The target is an SKP1-like protein from Rosaceae.

Target sequence: MSSSKSRVFRLRCLNDEIIEVNEAAAVLCETIKNMVEEGCEGDEISVPNVTAEILGKVMEWCNKHAKGKETKEELKEWDAEFLNVDLYHIFIAADYPYNKELVALVSQKVADMIRGKKIDEIREVFKLKNDMPPELVKEVIDGNPSIDFM

Starting binder: SKEDKETVNNLIKILLTFSKNKELIEKFSEEGKILLKLAKPYSKYMTKKQKKQYEELKKEFKKYQ

A model of the two together, with the target as the first chain:
């Protein structure tokens, strides 16, 4: 029984990059699940409008949630850390997600970052989404008056 | 203005995420309206594509006033 779930799909991304994913994780993405059910041939699924980087982050989340080892509370804490470690990956995951649960989670995270904050704080949040860790960019940008339209 | 263009790009991405389906846009309509207002002063840093997306987003969120 346990070995029957070893089926692996090859997700062909933008620029022909390939991500391999177990079926259990892949079917957490509704669009991919539908492609499998429509008669996908050869266990290869084409997703040419998404980068391997974006889909890789989505599949990382799916892998964690597909294993079933953790309690709901443990997964909630993991999700918070997953979304808190790299804000850039939050935006990548939201840019072209095939997973409604993840999209909802990312949307809620962003909404919570806005809720209860002053306008100035909200502006700082969005300035820190440039591919660099917030603490490095924050110290350089906040101390530099060359940001000329603020 | 490299930072201004990044700020605009991030705001548009978030708004697009909030508008991916009706459940999300209804749930986050207030946050979306706030982001639309926040993005308005940066319209001069938007590309043609982003301006079109911004106008479409305004129409989408207007339905929930």

All structures and outcomes here are computed predictions, not laboratory measurements.

## Round 1

What does E31D do to the binder, whose E31 touches target A111 and I114 and forms a salt bridge with R115?

It ranks higher and becomes the working design. The binder shifts, and D31 keeps those contacts while also packing against R115. The shorter acid probably allows a closer fit.

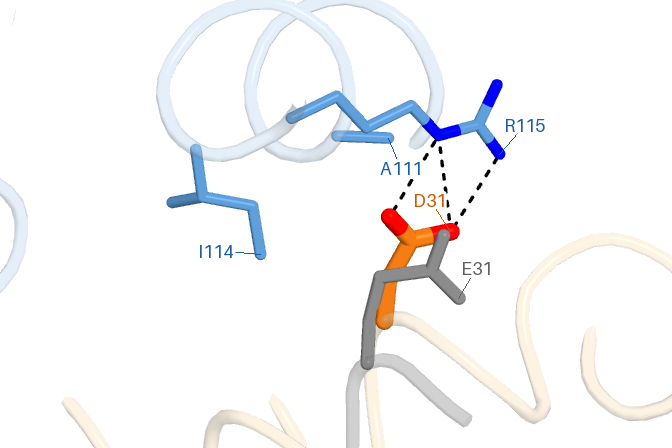
E31D beside target A111, I114 and R115, with the old side chain gray, the new orange and the target blue. Only one of the repeated predictions is pictured each time, with dashes for its possible hydrogen bonds; a bond that most other predictions lack is treated as absent in the text.

## Round 2

How do D4N, F18W, L24F and K44F fare together? Binder F18 touches target S107 and V110, and L24 touches target A104; D4 and K44 lack steady partners.

Predicted affinity increases, and all four swaps stay. In a shifted pose, N4 hydrogen-bonds to target D131 and the K129 backbone, W18 hydrogen-bonds to target S107, and F24 adds target V103. F44 finds no partner. Removing an acid near D131 may help, though no swap is isolated.

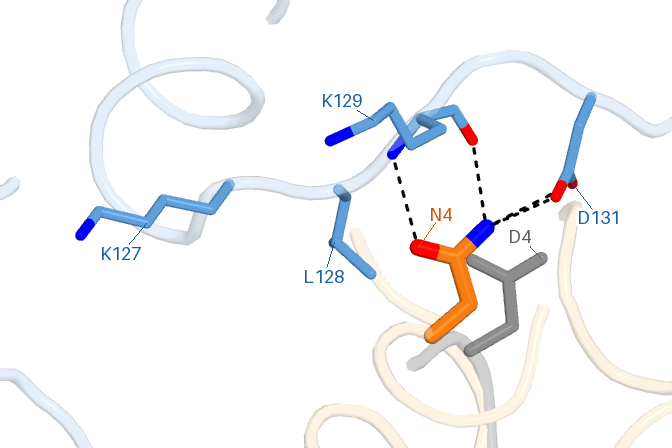
D4N near target K127, L128, K129 and D131, with the old binder overlaid on the new pose.

## Round 3

What follows from T7M, N10Y, K27N and K51I? Binder T7, N10 and K27 contact target L128, F91 and Q108 respectively, while K51 is unengaged.

The set is predicted to stabilize the complex and is carried forward. M7 spans target Y88, F126 and L128; Y10 meets target Y88, H89 and I92, hydrogen-bonding to H89. N27 loses its hydrogen bond, and I51 stays unengaged. The larger side chains at 7 and 10 plausibly bury more nonpolar surface.

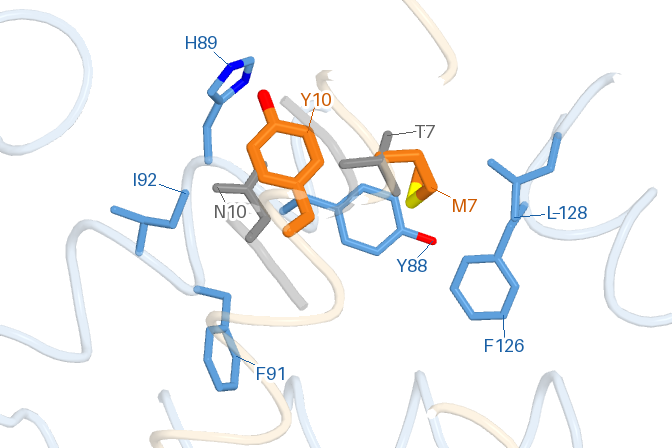
T7M and N10Y among target Y88, H89, I92, F126 and L128.

## Round 4

What about Y10R, L11K, T17F and F44E? Binder Y10 covers target Y88, H89 and I92; L11 meets target F126, T17 target F91 and D95, and F44 now target M132.

The variant ranks far lower and is dropped. The pose shifts: R10 keeps only Y88, K11 and F17 change partners, and E44 leaves M132. Placing charges against nonpolar surfaces may be costly.

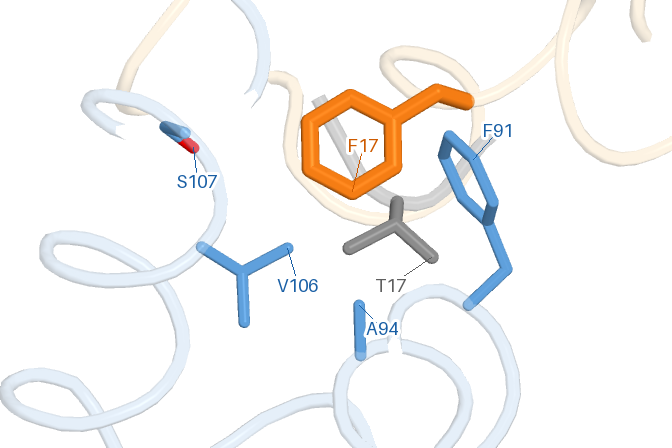
T17F near target F91, A94, V106 and S107, with the old binder overlaid.

## Round 5

How does the complex respond to I14V, F24I, D31R and Y42T? In order, the old residues touch target Y88/F91, V103/A104, A111/I114/R115 and L128/K129.

Predicted affinity decreases sharply, so the working design stands. No reliable pose emerges to explain why, though repulsion between binder R31 and target R115 is plausible.

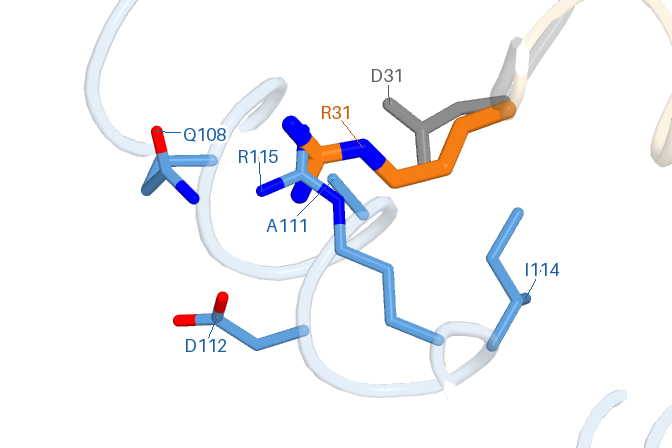
D31R overlaid on the earlier pose, near target A111, D112, I114 and R115.

## Round 6

Where do Y10N, T17S, F28K and S43T lead? Binder Y10 and T17 hydrogen-bond to target H89 and D95 respectively, F28 rests on target S107, Q108 and A111, and S43 is unengaged.

The variant scores below the working design. N10 touches only target Y88, and K28 loses A111 while hydrogen-bonding to Q108. S17 keeps its hydrogen bond, and T43 grazes target V140. Losing two aromatic rings probably thins the packing.

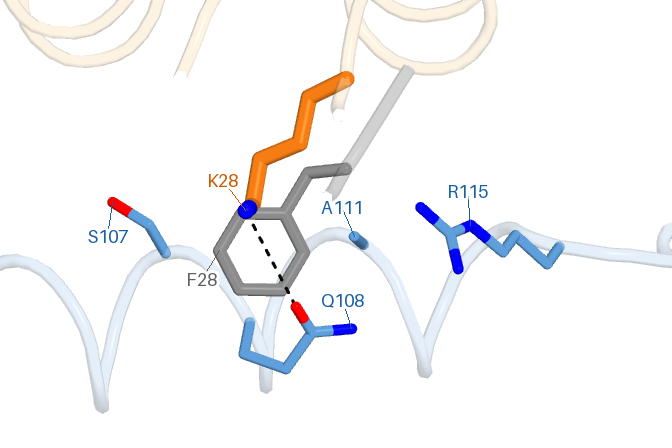
F28K beside target S107, Q108, A111 and R115.

## Round 7

What does L11I do alone, where binder L11 rests against target F126?

It is predicted to be damaging and is set aside. I11 leaves F126 and only brushes target L128. Branching nearer the backbone may fit this helical site less well.

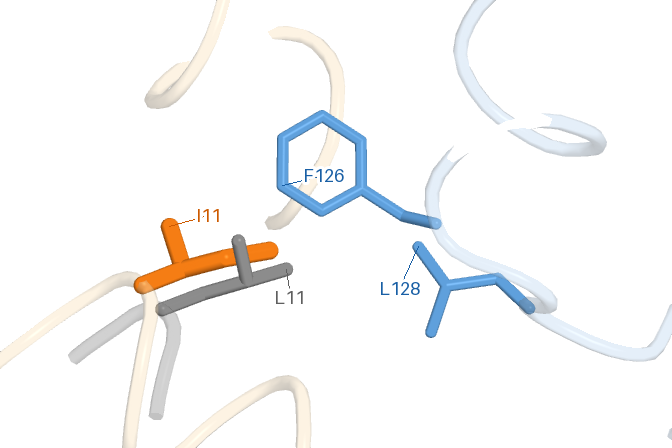
L11I beside target F126 and L128.

## Round 8

And Y10N alone, replacing the binder ring that lies on target Y88, H89 and I92?

Predicted affinity decreases, so Y10 stays. N10 retains only Y88, and new contacts elsewhere with target L136 and F149 do not compensate. Tyrosine's broad ring and hydrogen bond to H89 likely account for the difference.

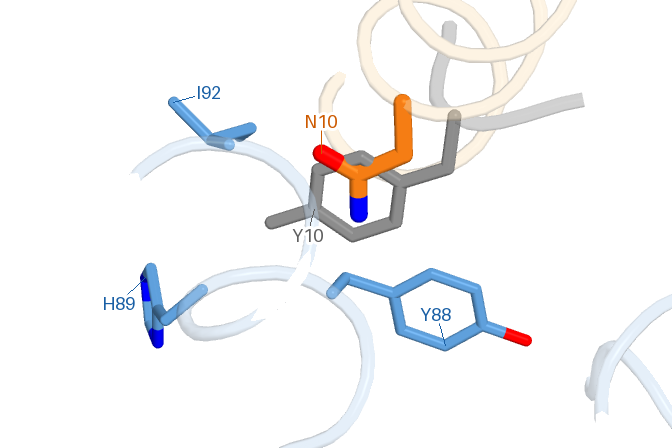
Y10N beside target Y88, H89 and I92.

## Round 9

What comes of K13I, F24V, Y42M and Y45H? Binder K13 grazes target F91, F24 covers target V103 and A104, and Y42 and Y45 hydrogen-bond to the target's K129 backbone and D131 respectively.

The set is predicted to destabilize the complex greatly and is discarded. The binder's placement is uncertain, so lost aromatic contacts are only a possible cause.

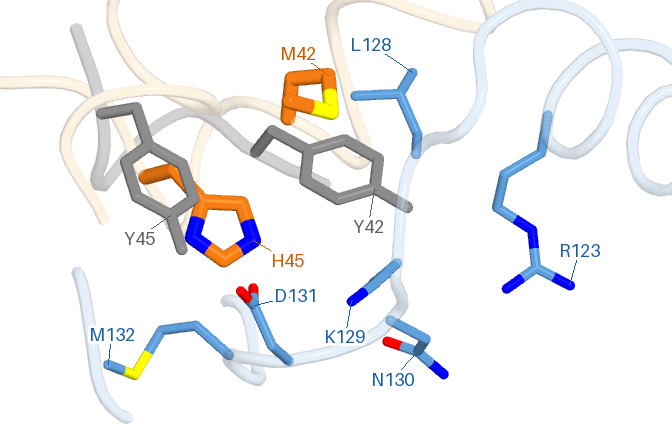
Y42M and Y45H overlaid on the earlier pose, near target L128, K129 and D131.

## Round 10

What happens with N4D, M7T, W18F and D31E, which restore starting residues? Binder N4, W18 and D31 make polar contacts with target K129/D131, S107 and R115 respectively; M7 spans target Y88, F126 and L128.

The variant ranks lower than the working design. In a shifted pose, D4 disengages, T7 makes only glancing contact and F18 trades a hydrogen bond for packing, while E31 keeps the salt bridge. The earlier swaps appear useful at least as a group.

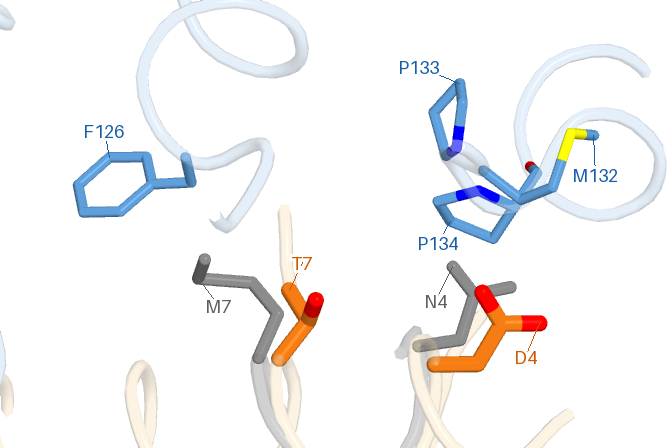
N4D and M7T with target F126, M132, P133 and P134, and the old binder overlaid.

## Round 11

How do L11I, T17S, F28H and I34S compare? In order, the old residues touch target F126, F91/D95, S107/Q108/A111 and I114.

They score below the working design. I11 keeps F126 this time, S17 loses D95, S34 leaves I114, and H28 hydrogen-bonds to target Q108 and R115. Binder F24 also slips off target V103 and A104. The new polar contacts apparently cannot offset these losses.

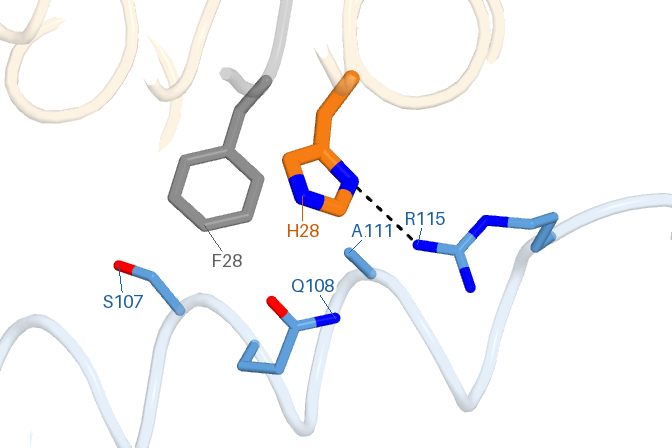
F28H beside target S107, Q108, A111 and R115.

## Round 12

What is the effect of T17S, F24W, L35Y and L38K? Binder T17 meets target F91/D95, F24 target V103/A104, and L35 target I114/F126. L38 sits among target I119, I122, R123, F126 and L128.

The set is predicted to be severely damaging and is dropped. There is no dependable pose to inspect, but crowding or a buried lysine charge could be responsible.

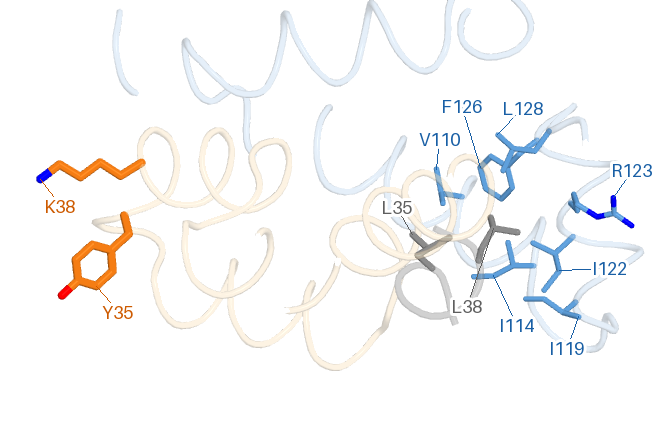
L38K and L35Y overlaid on the earlier pose, near target I114, I119, I122 and F126.

## Round 13

What do L11T, F28A, L38W and Y42V bring? Binder L11 and L38 share target F126, F28 covers target S107/Q108/A111, and Y42 lies along target L128/K129.

The variant scores far below the working design and cannot be placed reliably. Shrinking three side chains while enlarging another may spoil the match in shape.

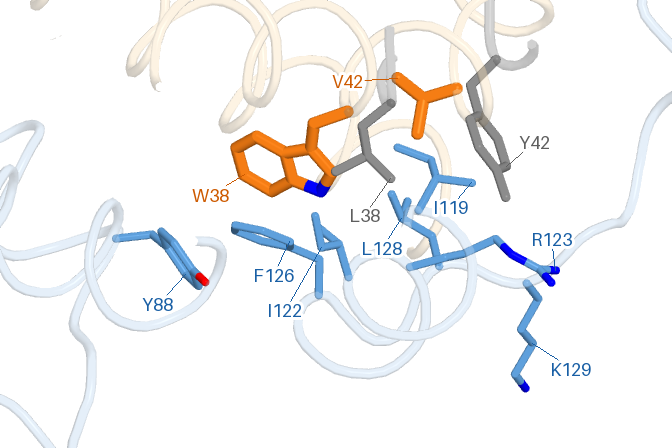
L38W and Y42V overlaid on the earlier pose, near target I122, F126, L128 and K129.

## Round 14

Where do L11I, N21D, D31E and F44K land? The old residues contact target F126, Y98, A111/I114/R115 and M132 respectively.

Predicted affinity decreases, and none is kept. I11 holds F126, D21 trades its Y98 hydrogen bond for a salt bridge with target K100, and K44 leaves M132. E31 still pairs with R115 but no longer packs against it. Several small losses may add up.

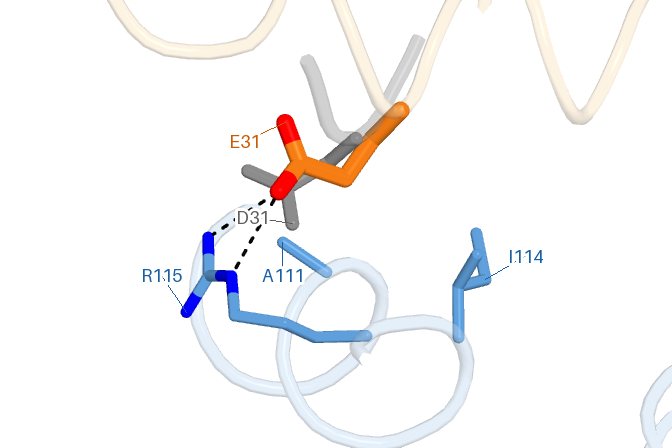
D31E beside target A111, I114 and R115.

## Round 15

How do N4V, T17H, D31V and L38Y play out? Binder N4, T17 and D31 make polar contacts with target K129/D131, D95 and R115 respectively; L38 nestles by target I122 and F126.

The variant ranks far lower and is set aside. The pose shifts and those hydrogen bonds and the salt bridge vanish, as do bonds from binder S1, Y42 and Y45. Y38 retains most of the packing, so the polar losses seem a likely cause.

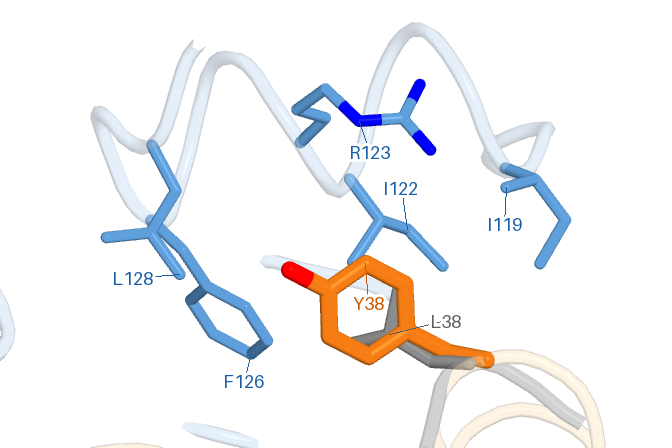
L38Y among target I119, I122, R123, F126 and L128, with the old binder overlaid.

## Round 16

What does K37G do, where binder K37 lightly touches target I119?

It is predicted to destabilize the complex and is not kept. G37 has no steady partner, but so small a contact loss explains little. Glycine's flexibility may weaken the binder's second helix.

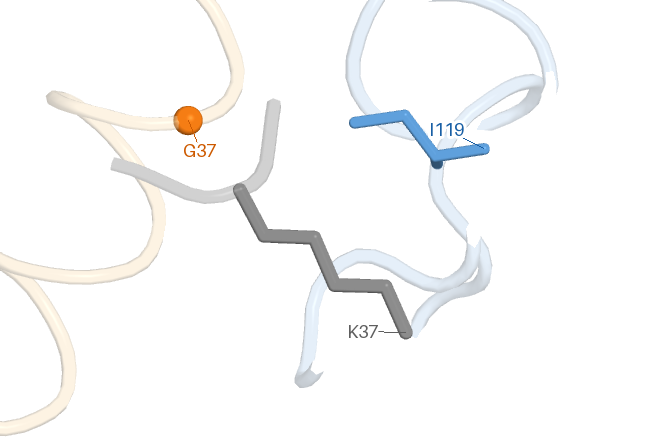
K37G beside target I119.

## What the target wants

The best design comes from round 3 and ranks far higher than the start. It carries D4N, T7M, N10Y, F18W, L24F, K27N, E31D, K44F and K51I.

Final binder: SKENKEMVNYLIKILLTWSKNKEFIENFSEDGKILLKLAKPYSFYMTKKQIKQYEELKKEFKKYQ

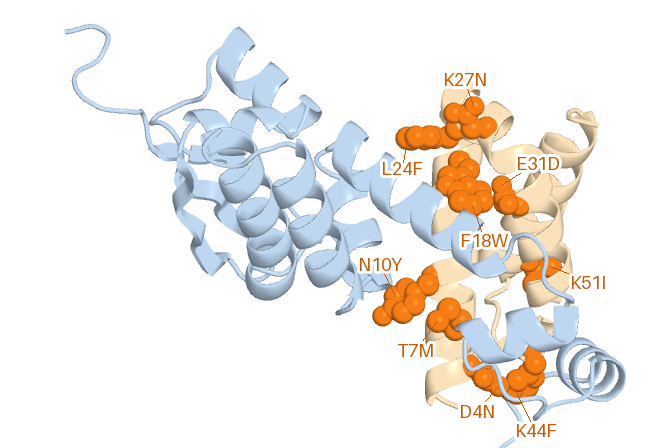
The final complex, with the target pale blue, the binder pale orange and changed side chains as orange spheres.

Single swaps give the clearest guidance. The predictions favor binder tyrosine at 10 against target Y88, H89 and I92, leucine at 11 against target F126, and aspartate at 31 beside target R115.

Grouped swaps suggest, less firmly, a nonpolar face of binder M7, F24, F28, I34, L35 and L38. Around it, the favored design places hydrogen-bonding side chains: N4, Y42 and Y45 along the target's K129–D131 loop, T17 at target D95, and W18 at target S107.

The predictions disfavor glycine at binder position 37, along with combinations that put charges on the nonpolar face, shrink its aromatic rings, replace L38 with bulky or charged residues, or remove the acid facing target R115.